# Nanobody mutations at a hemerythrin interface

Target, hemerythrin: MGFEIPEPFVWDESFMVFYEELDEEHKGLFQACFDMSKDKTSKKALEKFQQVISDHFVNEETYMIRAIYPALMPHKRQHDAFLHKIEDWEAPVSDVDVIFAKDWLVNHIKTTDFKYIGKLYHAKGVTDR

Starting nanobody, numbered sequentially along the chain: EVQLVESGGGLVQAGESLRLSCAASGSISSAELLGWYRQPPGKQREGVAAILSDGKTHYAESVKGRFAISKANAKNTVYLQMNSLRPEDTAVYYCKVIDVLGTYWGQGTQVTVSS

Here is the predicted structure of the unmutated complex.
Amino acid sequence: MGFEIPEPFVWDESFMVFYEELDEEHKGLFQACFDMSKDKTSKKALEKFQQVISDHFVNEETYMIRAIYPALMPHKRQHDAFLHKIEDWEAPVSDVDVIFAKDWLVNHIKTTDFKYIGKLYHAKGVTDR
Amino acid sequence: EVQLVESGGGLVQAGESLRLSCAASGSISSAELLGWYRQPPGKQREGVAAILSDGKTHYAESVKGRFAISKANAKNTVYLQMNSLRPEDTAVYYCKVIDVLGTYWGQGTQVTVSS
């Protein structure tokens, strides 16, 4: 189950989950990952990437809590697992590590995040896009 | 839980080739990453080659064109073909697997390239 990694690594509408704040945060994840990829020796860029990921996971999980989203716990387990996979990274990061993060992000959004579309705001399912 | 065992390391002269194998105790067909890392003497471990979930291969710049990663899902084995070896390729080489549940490392195999 693999999705193509965009080159350059930039968010596009194929990643849209249709919640404005979450889509903006996803754009930020792509930007932070792109910035890290352009300066792999920067400890600051690595730490920014780790921070943006962590903050996003907290906020996204908060949306799921507010919506009483039934799959919150398995979704959160994927978030926690990713944080553990990157917590020991040190600058300089390798090309292999950068591409792993890109691949994880692309697949997580298009598989796991897509499952919550239409289920986080208590909205009626107007369409099952 | 996946256990990983590397083999195929050794002492070779510059310009020679080696093939490393990594036998996994479980299925590797759904892995998020199948990779080779190396730790040169006195340096941090660094990524060398990987196969990601899309099946595409990726390489560190220092090994592009010389190393080739591959896998045999039926044998639960990952390979690293190392050609045109140089003294700077001297390192302990580690197999790494990342799946949905965790990250798994092998114990490493020593590769020493003499000039």
């Amino acid at each position: 189950m693999g999705f193509e990694i965009p080159e350059p690594f930039v968010w596009d509408e194929s990643f849209m989950v249709f919640y404005e704040e979450l889509d903006e945060e996803h754009k930020g994840l792509f930007q932070a990952c792109f910035d890290m990829s352009k300066d792999k020796t920067s400890k600051k860029a690595l730490e920014k990437f780790q921070q943006v990921i962590s903050d996003h996971f907290v906020n996204e999980e908060t949306y799921m809590i507010r919506a009483i989203y039934p799959a919150l716990m398995p979704h959160k387990r994927q978030h926690d697992a990713f944080l553990h996979k990157i917590e020991d990274w040190e600058a300089p990061v390798s090309d292999v590590d950068v591409i792993f993060a890109k691949d994880w992000l692309v697949n997580h959004i298009k598989t796991t995040d897509f499952k919550y579309i239409g289920k986080l705001y208590h909205a009626k399912g107007v369409t099952d896009r | 839980e996946v256990q990983l065992v590397e083999s195929g390391g050794g002492l070779v002269q510059a310009g020679e080739s080696l093939r490393l194998s990594c036998a996994a105790s479980g299925s590797i067909s759904s892995a998020e990453l199948l990779g080779w890392y190396r730790q040169p003497p006195g340096k941090q471990r660094e990524g060398v080659a990987a196969i990601l979930s899309d099946g595409k291969t990726h390489y560190a710049e220092s090994v592009k064109g010389r190393f080739a990663i591959s896998k045999a899902n039926a044998k639960n084995t990952v390979y690293l073909q190392m050609n045109s070896l140089r003294p700077e390729d001297t390192a302990v080489y580690y197999c790494k697997v990342i799946d949905v549940l965790g990250t798994y490392w092998g114990q490493g195999t020593q590769v020493t390239v003499s000039s």

All structures and mutation effects here come from computer predictions, not measurements.

## CDR2 and its flanks

What happens on changing the nanobody's histidine 58 to tyrosine?

Prediction: The mutation is harmless, and the starting design remains the template, the best design so far. Either ring rests against target Ile99. Binder Ser53 adds a backbone hydrogen bond to target Asp103, without evident benefit.

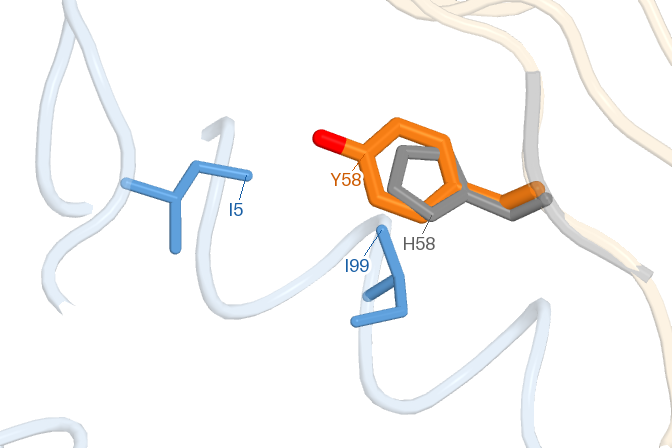
Histidine 58 to tyrosine near target Ile5 and Ile99, with the old side chain gray, the new one orange and target residues blue. These views use one predicted model apiece and draw its polar contacts as dashes; some don't hold up in repeat predictions, and the text doesn't count them.

What about tyrosine 59 to asparagine?

Prediction: This variant outperforms in silico and becomes the template. Tyr59 only grazes target Asp95, and Asn59 makes no lasting contact. Nearby binder Glu61 gains a backbone hydrogen bond to Asp95, so the benefit may be indirect.

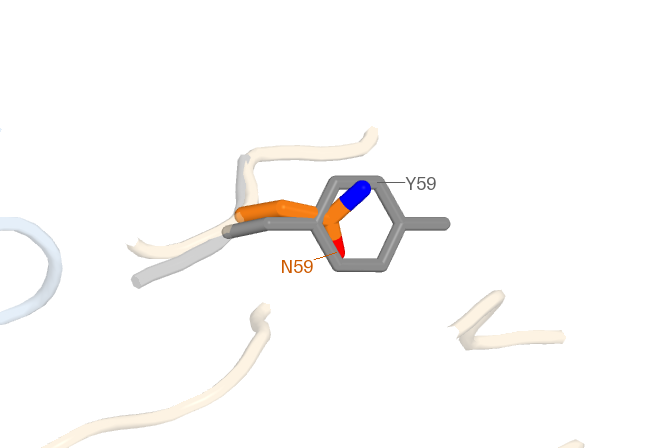
Tyrosine 59 to asparagine, with no target residue close enough to draw.

How does histidine 58 to tyrosine fare alongside Asn59?

Prediction: It is harmless, and the template stays. Tyrosine simply takes over histidine's contact with target Ile99.

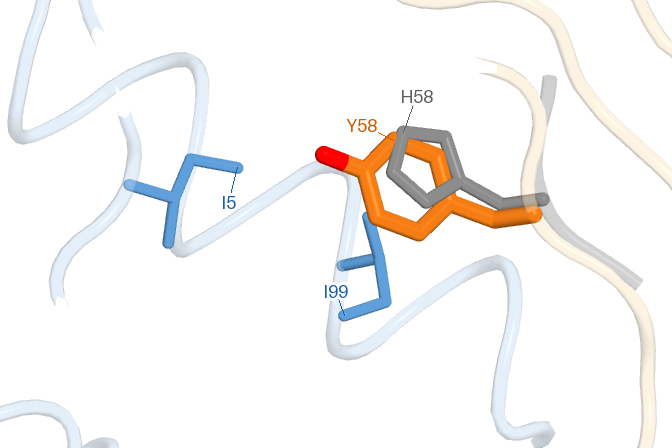
Histidine 58 to tyrosine near target Ile5 and Ile99.

What follows from changing leucine 52 to alanine?

Prediction: The variant underperforms in silico and is dropped. Leu52 lies against target Ile99, Phe100 and Asp103, whereas alanine only brushes Ile5, Ile99 and Asp103. Binder Lys56 gains a salt bridge to target Glu4, and binder Asp54 no longer sits near the like-charged Asp103, but the lost hydrophobic packing apparently matters more.

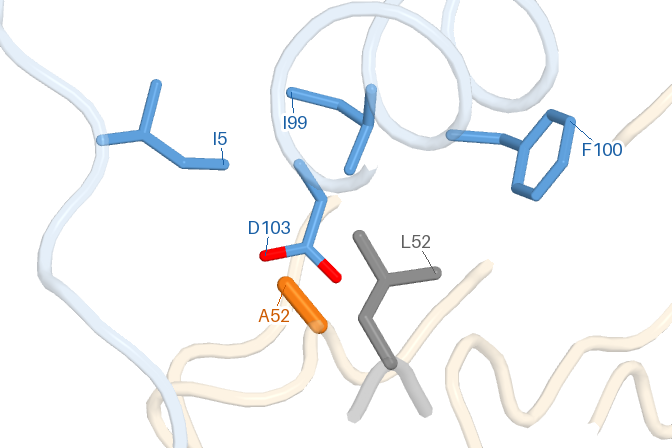
Leucine 52 to alanine among target Ile5, Ile99, Phe100 and Asp103.

What if serine 53 to arginine is paired with threonine 57 to alanine?

Prediction: The pair is helpful, and both enter the template. Ser53 hydrogen-bonds to target Asp103. Arg53 instead lies against target Asn107 and pairs its backbone with that of target Gly2. Neither residue at 57 holds a steady contact, which points toward position 53, though this variant cannot separate the two effects.

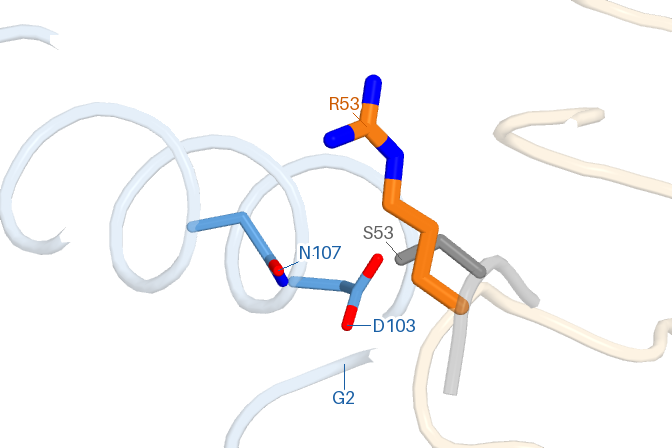
Serine 53 to arginine near target Gly2, Asp103 and Asn107.

How do alanine 50 to phenylalanine and leucine 52 to lysine fare together?

Prediction: They are very harmful, and neither is kept. In the template, Ala50 skims target Val96, and Leu52 meets target Ile99, Phe100 and Asp103. The variant cannot be placed reliably on the target, so its contacts are unknown. Crowding by the ring, or a charge on a largely hydrophobic patch, could be responsible.

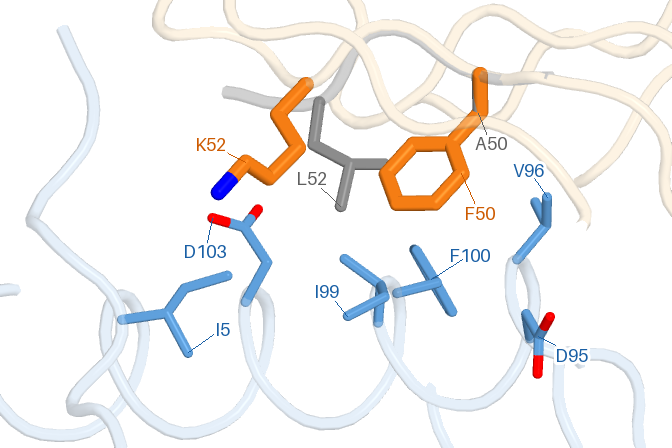
Alanine 50 to phenylalanine and leucine 52 to lysine, overlaid on the template's pose near target Val96, Ile99, Phe100 and Asp103.

## The CDR3 edge

What comes of glycine 102 to tryptophan with threonine 103 to glutamate?

Prediction: The pair is harmless but is not adopted. Both binder positions only graze target Lys85, before and after, and the glutamate forms no salt bridge. Binder Val100 gains a backbone hydrogen bond to Lys85 without apparent advantage.

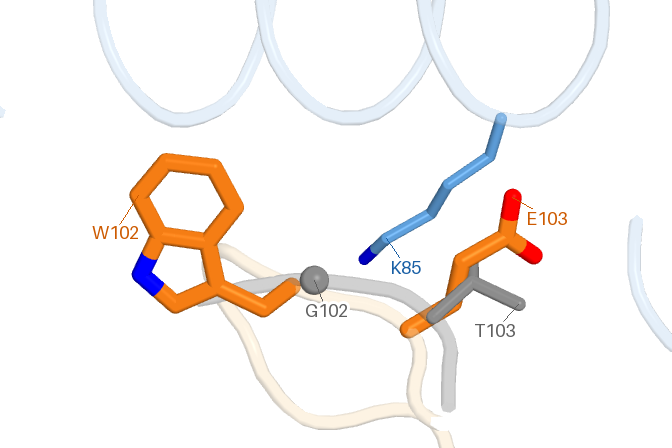
Glycine 102 to tryptophan and threonine 103 to glutamate near target Lys85.

## Around the CDR2 turn

What does histidine 58 to tyrosine do with Arg53 and Ala57 present?

Prediction: The variant performs on a par with the template, which stays. Both rings cover target Ile99, and the hydroxyl finds no new partner.

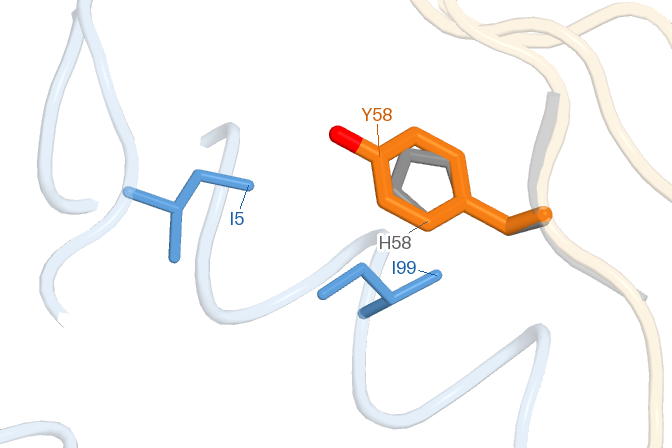
Histidine 58 to tyrosine near target Ile5 and Ile99.

What is the effect of aspartate 54 to glycine?

Prediction: It is harmless, and Asp54 is retained. Glycine removes a negative charge beside target Asp103 and only just reaches target Gly2. However, binder Leu52 loses contact with target Phe100, and binder Arg53 loses its backbone bond to Gly2. These losses may cancel any relief from repulsion.

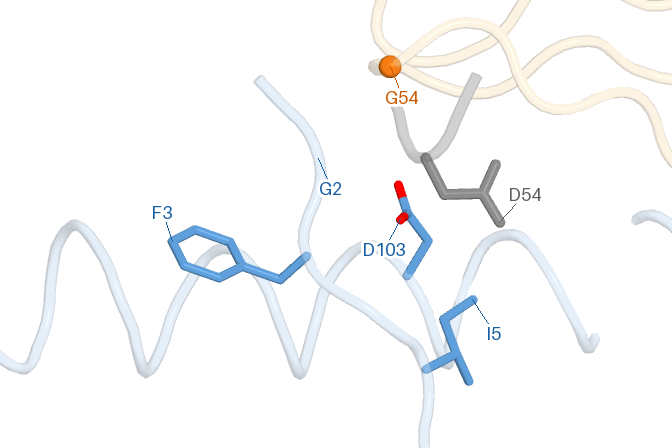
Aspartate 54 to glycine near target Gly2, Phe3, Ile5 and Asp103.

How does leucine 52 to phenylalanine compare?

Prediction: This variant underperforms in silico, so leucine stays. Both side chains meet target Ile99, Phe100 and Asp103, leaving the result unexplained by contacts. With alanine also unfavorable, the site may prefer leucine's intermediate size and branched shape.

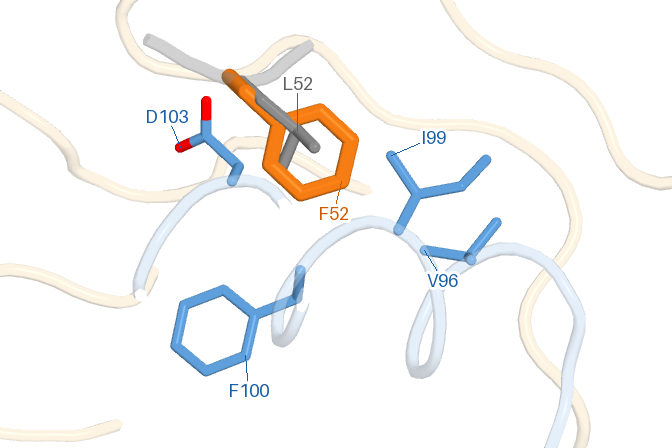
Leucine 52 to phenylalanine among target Val96, Ile99, Phe100 and Asp103.

What happens on changing arginine 53 to methionine?

Prediction: The mutation is helpful and joins the template. Met53 keeps the backbone bond to target Gly2 and extends the packing from target Asn107 to Asp103 and Trp104. Binder Met53 and Asp54 each gain a backbone hydrogen bond to Asp103, although binder Tyr37 loses contact with target Val96. A flexible, nonpolar side chain plausibly settles against this helix more easily than a charged one.

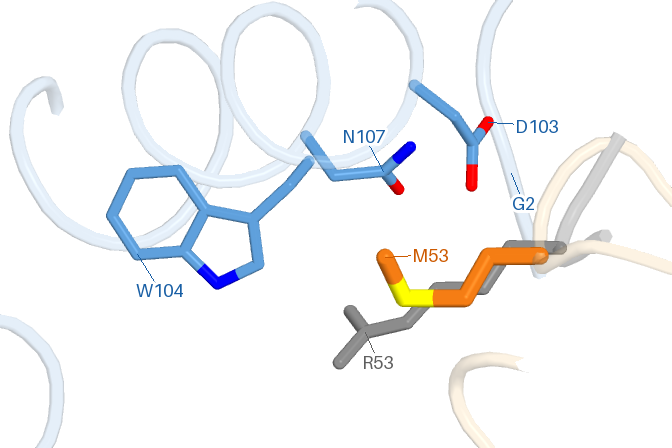
Arginine 53 to methionine near target Gly2, Asp103, Trp104 and Asn107.

And histidine 58 to tyrosine in the presence of Met53?

Prediction: Here the mutation is harmful and is discarded. Either ring still touches target Ile99, but binder Asp54 loses its backbone bond to target Asp103. Earlier templates lacked that bond, which may explain why they tolerated the same mutation.

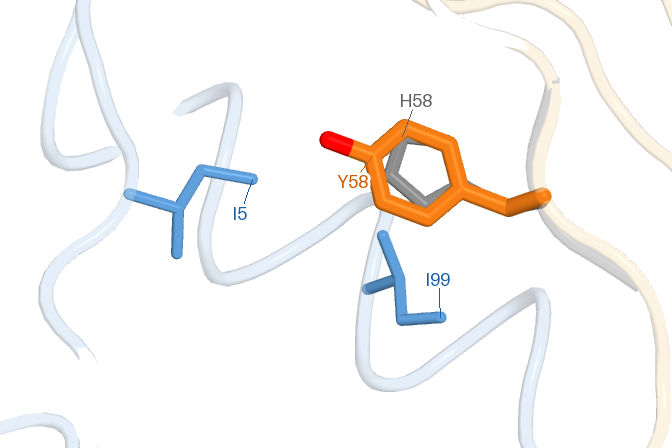
Histidine 58 to tyrosine near target Ile5 and Ile99.

## CDR1 and CDR3

What results from leucine 33 to phenylalanine with threonine 103 to isoleucine?

Prediction: The variant underperforms by a wide margin in silico, and the template stands. Leu33 contacts target Phe100, while Phe33 also reaches target Val96, as do binder Tyr37 and Ala50. Ile103 presses against target Lys85, which threonine only brushed. Yet binder Asp54 loses its backbone bond to target Asp103. The added packing may shift the fit, but neither mutation can be singled out.

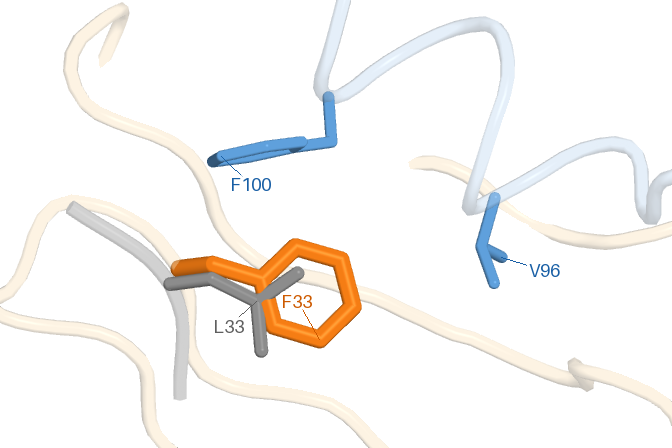
Leucine 33 to phenylalanine near target Val96 and Phe100.

## CDR2 facing the target's N-terminus

What does aspartate 54 to serine do?

Prediction: It is harmful, so aspartate remains. Ser54 rests against target Gly2, shedding both the repulsion and the backbone bond with target Asp103. Binder Tyr37 regains target Val96, but binder Leu52 loses target Phe100. Glycine was tolerated before that backbone bond existed, suggesting that the bond now outweighs the charge penalty.

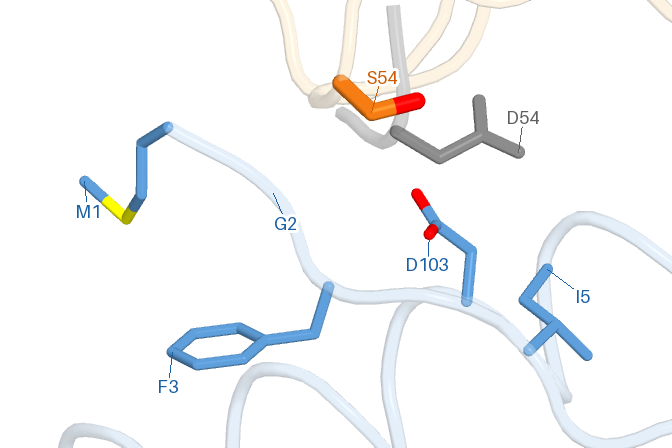
Aspartate 54 to serine near target Met1, Gly2, Phe3, Ile5 and Asp103.

What about aspartate 54 to glutamate together with lysine 56 to glutamate?

Prediction: This combination is very harmful and is set aside. Glu54 lies against target Gly2 and loses the backbone bond to target Asp103 while staying near its charge. Lys56 forms a salt bridge with target Glu4, whereas Glu56 has no stable partner. More negative charge probably suits this acidic patch poorly, though each mutation's share is unknown.

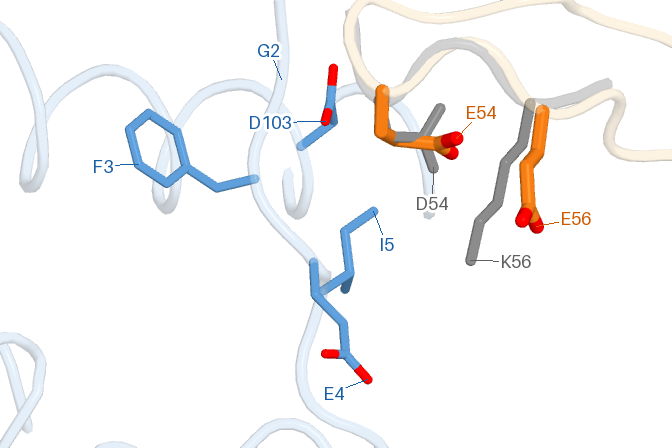
Aspartate 54 to glutamate and lysine 56 to glutamate near target Gly2, Glu4 and Asp103.

## The CDR3 tip

How does leucine 101 to tyrosine fare?

Prediction: The mutation is harmless and leaves the template unchanged. Neither side chain consistently touches the target, which likely explains the tolerance.

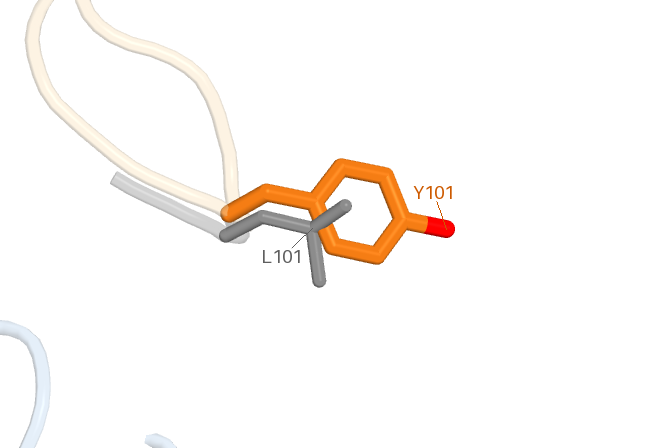
Leucine 101 to tyrosine, with no target residue close enough to draw.

## Along the target helix from Val96 to Asn107

What follows from methionine 53 to serine?

Prediction: The variant underperforms in silico, and methionine is kept. Serine hydrogen-bonds to target Asp103 but gives up the packing on target Asp103, Trp104 and Asn107 and the backbone bond to target Gly2. Binder Asp54 also loses its bond to Asp103, and binder Lys56 its salt bridge to target Glu4. Met53 therefore seems to steady the whole turn.

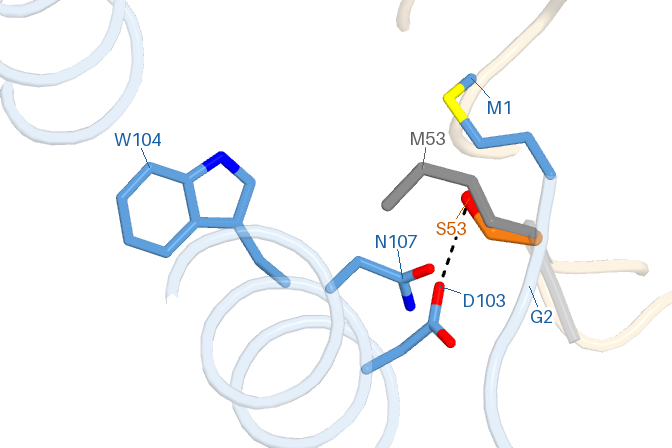
Methionine 53 to serine near target Gly2, Asp103, Trp104 and Asn107.

What if leucine 33 to tryptophan accompanies alanine 50 to valine?

Prediction: The pair is very harmful and is not retained. Template Leu33 sits against target Phe100, and Ala50 lightly touches target Val96. No trustworthy complex emerges for the variant. Both replacements add bulk, so crowding is plausible, but either could be the cause.

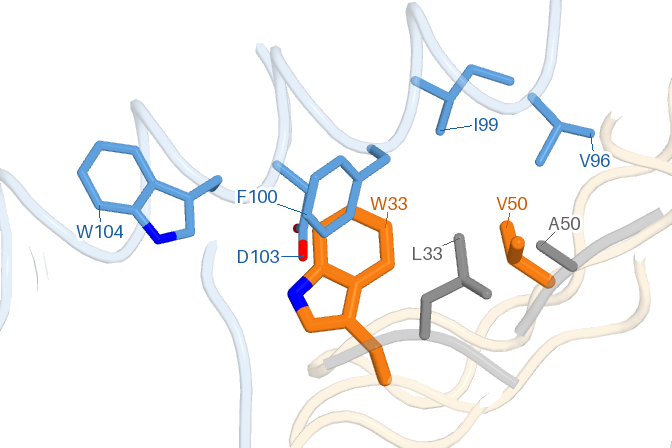
Leucine 33 to tryptophan and alanine 50 to valine near target Val96, Ile99, Phe100, Asp103 and Trp104.

## What hemerythrin wants from a binder

The best design carries serine 53 to methionine, threonine 57 to alanine and tyrosine 59 to asparagine. It far outperforms the start in silico, with a confidently predicted interface.

Final nanobody: EVQLVESGGGLVQAGESLRLSCAASGSISSAELLGWYRQPPGKQREGVAAILMDGKAHNAESVKGRFAISKANAKNTVYLQMNSLRPEDTAVYYCKVIDVLGTYWGQGTQVTVSS

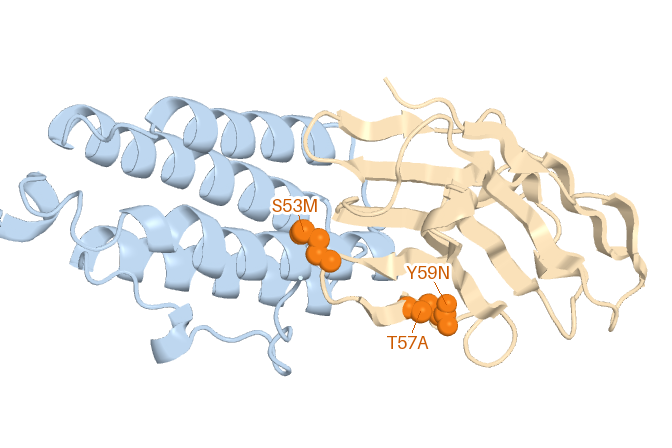
The final complex, with the target pale blue, the binder pale orange and side chains that differ from the start as orange spheres.

The predictions favor medium-sized nonpolar side chains along the target helix: binder Leu33 and Ile98 on Phe100, Leu52 on Ile99 and Phe100, and Met53 against Asp103, Trp104 and Asn107. They also favor keeping binder Asp54 for its backbone bond to target Asp103, His58 on target Ile99, and the small, polar Asn59.

Polar contacts complete the modelled interface. Binder Glu32 and Lys56 form salt bridges with target Lys85 and Glu4, while binder Tyr37, Gln44, Gly47 and Glu61 hydrogen-bond along target Pro92 to Asp97. Binder positions 101 and 102 appear tolerant.

The predictions disfavor shrinking or enlarging binder Leu52, placing serine at 53 or 54, and adding negative charge opposite target Glu4 and Asp103. Extra bulk at binder positions 33 and 50 also looks risky, although it appears only in paired mutations.